# Nanobody swaps against GTP-dependent dephospho-CoA kinase

Target, GTP-dependent dephospho-CoA kinase from Thermoplasmatales: MQLRSDKDYILTDESKLLIQKNNGKITTIEEIKEIDQRFLYAVGDFTCQLLEKNGIYPQIMIFDLTTKRGEKSYPDRPGSIQVENPQGIISGKLIEIIEKSFNENKRIKIRIIGEEDLAVLPIIFYAPVNSLVVYGIPDVGTGSIRIDERVKELTNSILEKMEVK

Starting nanobody, numbered sequentially along the chain: EVQLVESGGGVVQPGRSLRLSCAASGFILRLTNMHWVRQAPGKGLEWIGNIEYKGRTSYNPSLKSLVTISRDDSTNTLYLQMNSLRAEDTAIYYCARIYKSLFTGTITSYWGKGTLVTVSS

The predicted pose of the binder on its target:
Amino acid sequence: MQLRSDKDYILTDESKLLIQKNNGKITTIEEIKEIDQRFLYAVGDFTCQLLEKNGIYPQIMIFDLTTKRGEKSYPDRPGSIQVENPQGIISGKLIEIIEKSFNENKRIKIRIIGEEDLAVLPIIFYAPVNSLVVYGIPDVGTGSIRIDERVKELTNSILEKMEVK
Amino acid sequence: EVQLVESGGGVVQPGRSLRLSCAASGFILRLTNMHWVRQAPGKGLEWIGNIEYKGRTSYNPSLKSLVTISRDDSTNTLYLQMNSLRAEDTAIYYCARIYKSLFTGTITSYWGKGTLVTVSS
């Protein structure tokens, strides 16, 4: 399967159902510390902040700075790339930036204007097997998906069921 | 900080039309799916409809012919046009940004305080 960075991928009823069946597991900061940071990817304001507070700097950090975790919104991070990503969509620009990060093996910070959680899908698509993507689960903790061949096959199935425009 | 402020409510006569506004701040409204919801006295919440990123709208079938949702991206404002108002349309009207995370099932929602519409002669 080839992911199109010149197109947007839009959720359909079928792709939504497939995503909802693809559960991650709860993961501790201690488990995350054992991952080579070059193969660690983080999505969400809370998750990115938690990792930074613990001296963990993932290869990809994706955040939107609109989280409700208390006081003010999170401050912007120096050197972040801003990307519009509407709710329910994986934008072609977001795909392009994620692909470039993997091809160039370059650490990046992406600030999303919109919603960021679907970024997990292009990350799984491009990441090497045995990588880890982590995200926040409000009021529960940190969820994670270890990237293996089965997870990549499920991700391909999800992307094939999205509307490409 | 995400904020939603509804306005335009008040007392109107049956058969008239009314346009409600929802001013959004702290996010770009056009990049999210926005909803209108109402609550009549002593009743539960009733979904009116939504508007998506590309402007696609969907409506509660029982209200579809009476309401229109639109937005103005330049002012970051959501609108609800209501026509042929009846006494049963008396309710507090809310705009909401509602997102259910597909990976966790967790619902994140932002609501305004609502605006009261009373349809009375």

All structures here are models, and all binding outcomes are predicted rather than measured.

## Tyr99 to Arg

The binder's Tyr99, in CDR3, rests against target Gln87, Glu115 and Asp117, and hydrogen-bonds to Asp117. Does swapping it for Arg improve affinity?

Yes, predicted affinity improves. Arg99 forms salt bridges with target Asp64, Glu115 and Glu116. Matching this acidic patch with a positive charge probably outweighs the loss of nearby contacts with target Asp117 and Lys16. This mutant becomes the parent, the design on which further swaps are made and against which they are judged.

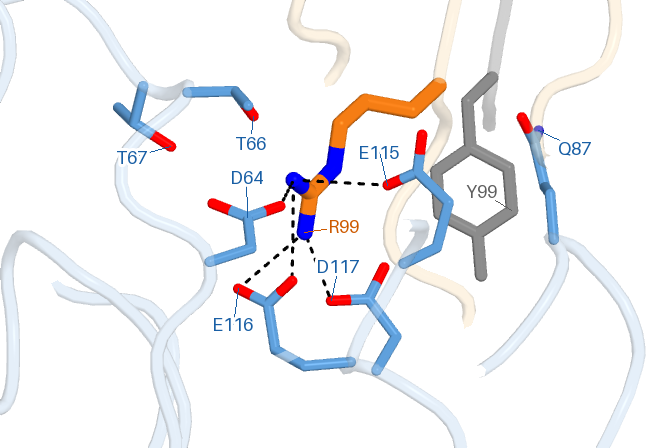
Tyr99 to Arg, with the old side chain gray, the new one orange and target residues blue, including Asp64, Glu115, Glu116 and Asp117. In every panel, a dashed line is a polar contact in that particular model; some don't hold up in repeat predictions, and the text doesn't count them.

## Asn33 to Thr

In CDR1, binder Asn33 touches target Gln87 and shares a backbone hydrogen bond with it. How does Thr look for binding?

Unremarkable, with predicted binding about the same. Thr33 gives up the packing but keeps the hydrogen bond, which suggests that the packing adds little. The parent keeps Asn33.

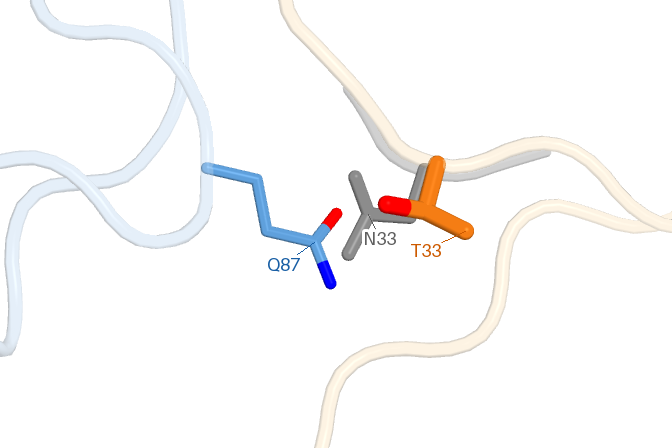
Asn33 to Thr, beside target Gln87.

## Arg97 to Lys

Binder Arg97, in CDR3, forms a salt bridge with target Glu115. Does Lys make a better binder, a worse one or an equivalent one?

Roughly equivalent, by prediction. Lys97 preserves the salt bridge, although binder Arg99 no longer lies against Glu115. Either positive side chain seems to serve, and Arg97 stays.

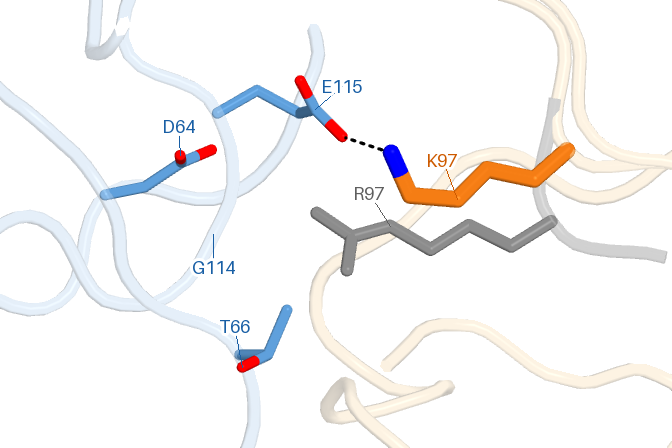
Arg97 to Lys, with target Asp64, Thr66, Gly114 and Glu115.

## Asn33 to Ser

The parent's Asn33 still has its packing and backbone hydrogen bond with target Gln87. After a swap to Ser, does the nanobody bind more or less avidly?

Apparently neither, as modelled binding hardly moves. Ser33 only grazes Gln87, while binder Phe103 gains contact with target Asp117. As with Thr, the Asn side chain appears dispensable. The parent is unchanged.

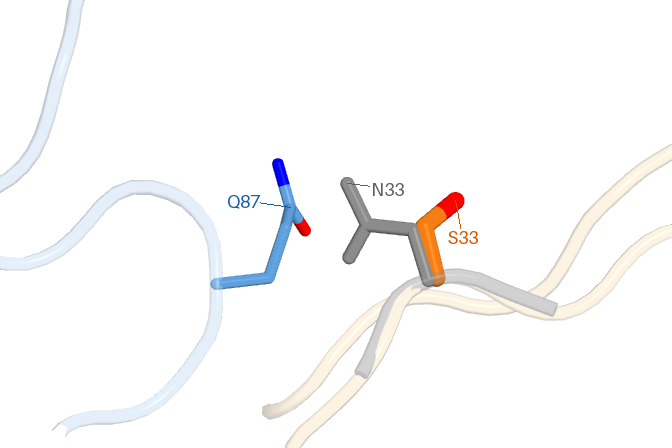
Asn33 to Ser, beside target Gln87.

## Leu31 to Lys

Binder Leu31, in CDR1, nestles among target Glu84, Pro86, Ile113 and Gly114, and its backbone hydrogen-bonds to that of Gln87. Could Lys give a tighter hold?

No, the predicted hold is far looser. The mutant has no reliable placement on the target, so its contacts cannot be read. A charged side chain probably fits poorly against the nonpolar Pro86 and Ile113, even with Glu84 nearby. Leu31 stays.

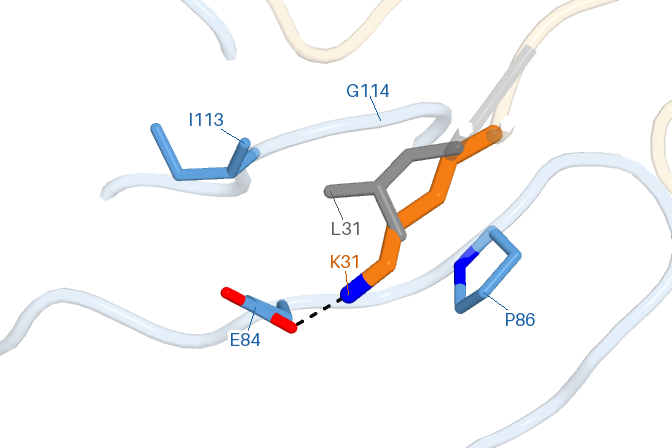
Leu31 to Lys, among target Glu84, Pro86, Ile113 and Gly114.

## Leu102 to Tyr

In CDR3, binder Leu102 lies against target Leu11 and Ile19. Would Tyr improve affinity?

No, computed affinity is steady. Tyr102 keeps those neighbours and also reaches target Lys16 and Leu118. The site seems to have room for a ring, but the wider contact brings no clear gain, and the parent keeps Leu102.

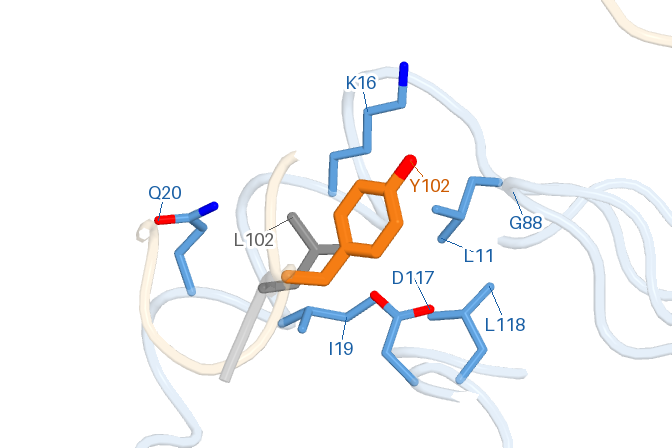
Leu102 to Tyr, with target residues including Leu11, Lys16, Ile19 and Leu118.

## Ile98 to His

Binder Ile98, in CDR3, meets the target through a backbone hydrogen bond with Gln87. How does His look here?

Very poor: predicted binding deteriorates sharply, and the modelled complex is too uncertain to interpret. The backbone bond alone does not explain this sensitivity. Perhaps the Ile side chain supports the loop's shape in a way that a ring cannot. Ile98 is retained.

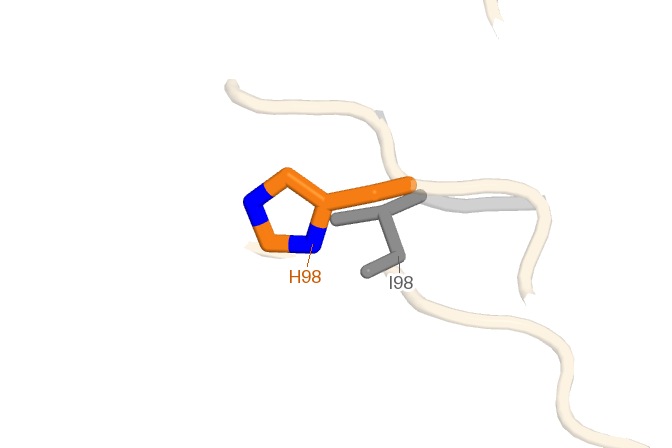
Ile98 to His, with no target residue close enough to be drawn.

## Asn33 to Asp, Tyr53 to Asn and Leu102 to Tyr

Binder Asn33 contacts target Gln87, Tyr53 in CDR2 covers target Pro86 and Ile89, and Leu102 touches target Leu11 and Ile19. With Asp, Asn and Tyr in their respective places, is the binder better, worse or equivalent?

Worse, according to the prediction, and without a dependable bound structure. Leu102 to Tyr was neutral alone, so suspicion falls on the new charge at 33 or the lost ring at 53, though this mutant cannot separate them. None of the swaps is kept.

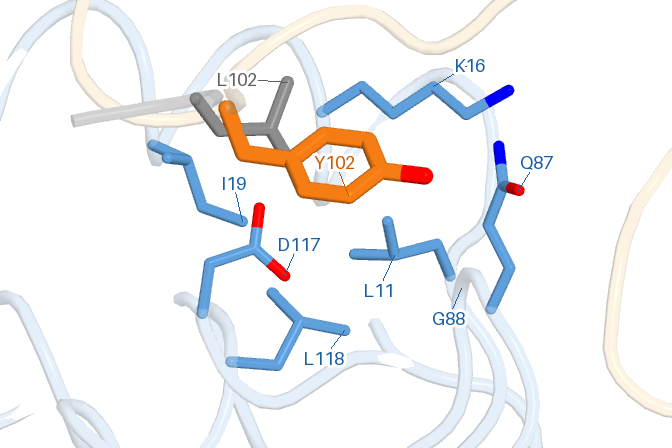
The Leu102 to Tyr swap of this mutant, with target residues including Leu11, Lys16, Ile19 and Leu118.

## Ser101 to His

In the parent's CDR3, Ser101 only brushes target Asp117. With His there, does the nanobody bind more or less avidly?

Neither, it seems, as predicted binding is similar. His101 leans on target Pro138, and binder Leu102 picks up target Leu118, but these contacts apparently add little. Ser101 stays.

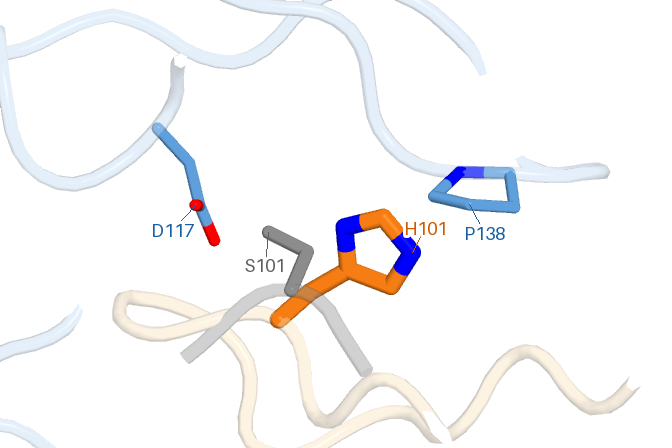
Ser101 to His, near target Asp117 and Pro138.

## Arg30 to Lys, Ser101 to Gly and Thr106 to Val

Binder Arg30, in CDR1, forms a salt bridge with target Glu84. In CDR3, Ser101 and Thr106 make glancing contact with target Asp117 and Pro138, respectively. Could Lys30, Gly101 and Val106 together tighten the hold?

No, the computed hold is looser, and no trustworthy arrangement of the complex emerges. Gly may make CDR3 too flexible, but the loss cannot be assigned to any single swap. The parent stands.

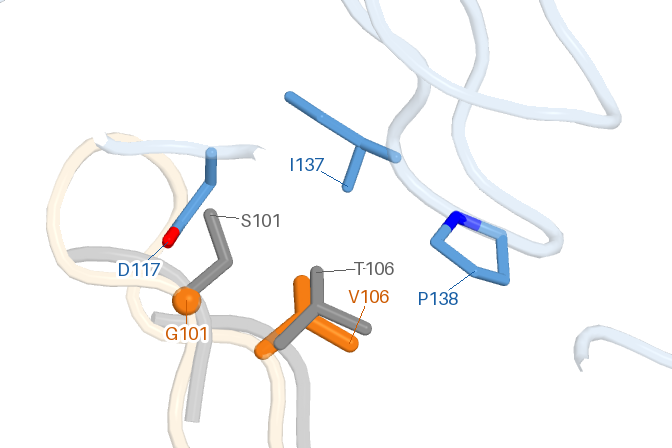
Thr106 to Val and Ser101 to Gly, with target Asp117, Ile137 and Pro138.

## Lys54 to Tyr

Binder Lys54, in CDR2, has no lasting contact with the target. Does a swap to Tyr improve affinity?

Yes, predicted affinity improves greatly. Tyr54 hydrogen-bonds to target Asp8 and settles against Asp8, Ile10, Ile89 and Lys165. Binder Arg56 also gains a salt bridge with target Glu163, while binder Ile28 leaves target Ile113 and Arg97 loses its bridge to target Glu115.

Tyr probably suits this mixed patch because its ring covers nonpolar surface while its hydroxyl can pair with an acid. This mutant, carrying Arg99 and Tyr54, is the new parent.

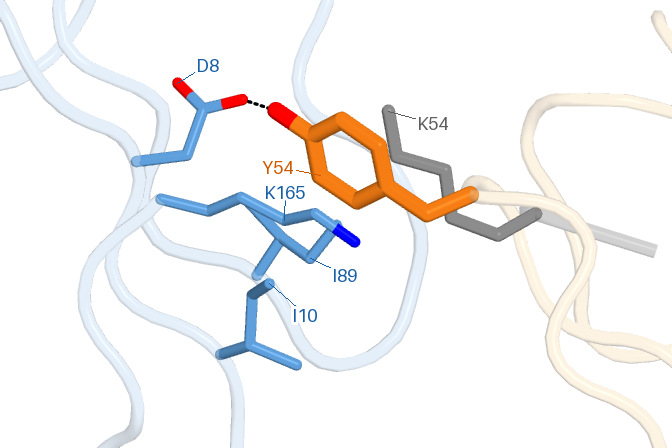
Lys54 to Tyr, with target Asp8, Ile10, Ile89 and Lys165.

## Arg30 to Lys, Leu102 to Gln and Thr104 to Ser

Binder Arg30 pairs with target Glu84, Leu102 touches target Leu11 and Ile19, and Thr104 in CDR3 rests on target Tyr135 and Ile137. How does the combination of Lys30, Gln102 and Ser104 look for binding?

Promising: modelled binding improves. Gln102 keeps Leu11 and Ile19, adds target Leu118 and makes a backbone hydrogen bond with target Asp117. Lys30 has no stable partner, Ser104 retains only Ile137, and binder Val2 now touches target Gly70.

A closer fit around position 102 may be responsible, but no swap is isolated. Lys30 also appeared in the earlier, poorer combination, so it does not decide the outcome alone. All three swaps pass into the parent.

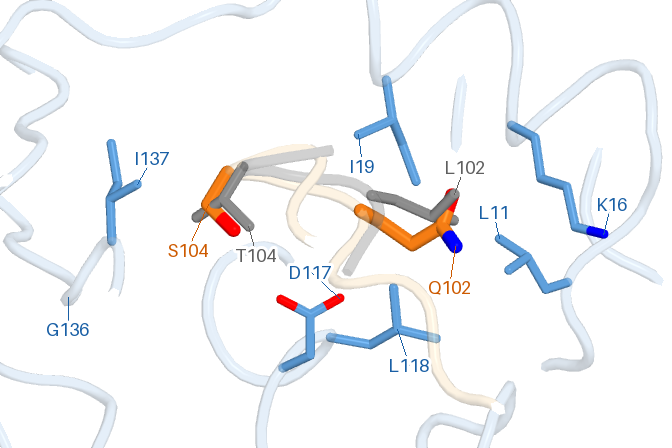
Leu102 to Gln and Thr104 to Ser, with target residues including Leu11, Ile19, Asp117, Leu118 and Ile137.

## Tyr53 to Val

Binder Tyr53 lies over target Pro86 and Ile89. Is the Val mutant a better binder, a worse one or an equivalent one?

A far worse binder, by prediction. Val53 still touches both residues and adds target Gln87, so the list of neighbours does not explain the drop. A broad ring may cover the proline more fully than a short side chain can, which would also fit the poorer mutant containing Asn53. Tyr53 stays.

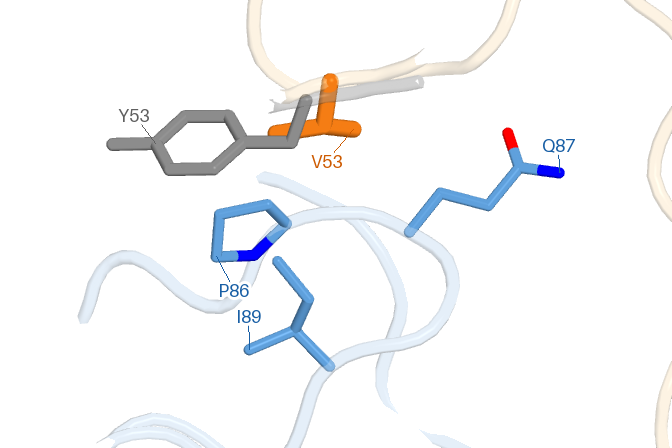
Tyr53 to Val, with target Pro86, Gln87 and Ile89.

## Thr32 to Tyr

In CDR1, binder Thr32 scarcely reaches target Gln87. After a swap to Tyr, does the nanobody bind more or less avidly?

More avidly, the prediction suggests. Tyr32 sits against target Gly114 and hydrogen-bonds to its backbone, while binder Val2 loses touch with target Gly70. Glycine leaves its backbone accessible, and the longer Tyr probably has the reach to use it. Tyr32 joins the parent.

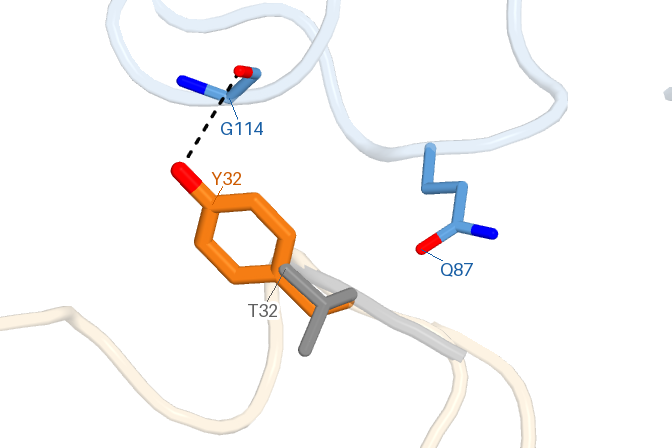
Thr32 to Tyr, with target Gln87 and Gly114.

## Tyr53 to Trp, Ile98 to Tyr and Gln102 to His

Binder Tyr53 covers target Pro86 and Ile89, and Ile98 has its backbone hydrogen bond with target Gln87. Binder Gln102 touches target Leu11, Ile19 and Leu118, with a backbone hydrogen bond to Asp117. Could Trp53, Tyr98 and His102 give a tighter hold?

No, the hold is expected to be much looser. Trp53 and Tyr98 keep the old contacts, and His102 keeps the backbone bond while trading packing against Ile19 for Asp117. Such small shifts do not account for the loss. A ring at 98 is a plausible cause, given the result with His98, but the other swaps may contribute. The parent is kept.

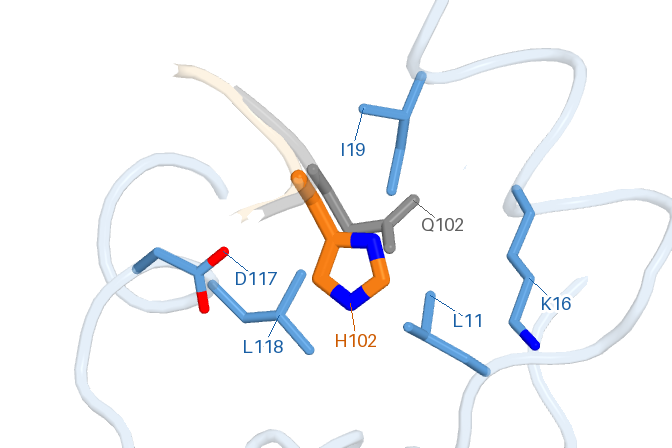
Gln102 to His, with target Leu11, Lys16, Ile19, Asp117 and Leu118.

## The resulting design

The best design overall carries Arg30 to Lys, Thr32 to Tyr, Lys54 to Tyr, Tyr99 to Arg, Leu102 to Gln and Thr104 to Ser. It is predicted to bind far better than the starting nanobody, and its interface is modelled with confidence.

Final sequence: EVQLVESGGGVVQPGRSLRLSCAASGFILKLYNMHWVRQAPGKGLEWIGNIEYYGRTSYNPSLKSLVTISRDDSTNTLYLQMNSLRAEDTAIYYCARIRKSQFSGTITSYWGKGTLVTVSS

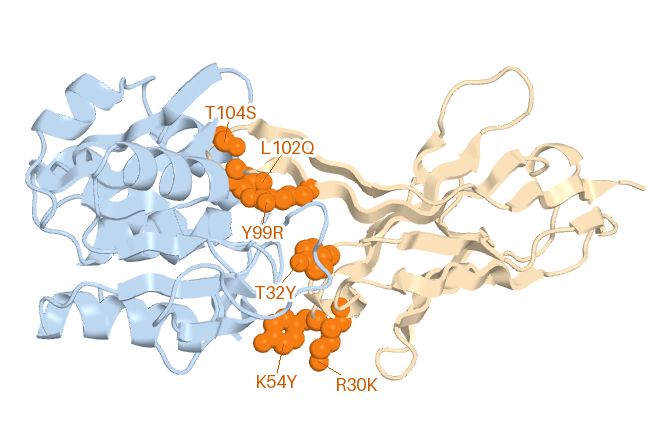
The whole final complex, with the target pale blue, the binder pale orange and the side chains that differ from the start as orange spheres.

## What this target wants from a binder

The predictions favor Arg at binder position 99, facing the target's acidic Asp64, Glu115 and Glu116. They favor Tyr where it can both pack and hydrogen-bond: at 54 especially, beside target Asp8, Ile10 and Ile89, and at 32, against target Gly114.

They also favor keeping nonpolar Leu31 and aromatic Tyr53 around target Pro86, along with aliphatic Ile98. Backbone hydrogen bonds link binder positions 31, 33 and 98 to target Gln87. Binder Phe103 lies in a hydrophobic patch that includes target Ile19, Leu118, Val120, Leu121 and Tyr135, although no swap tests its importance.

There is more freedom elsewhere on the binder: Thr or Ser at 33, Lys at 97, His at 101 and Tyr at 102 each leave predicted binding about the same. Lys30, Gln102 and Ser104 are supported only as a set.

The swaps to avoid, on these predictions, put a charged Lys at 31, a small side chain at 53 or a ring at 98.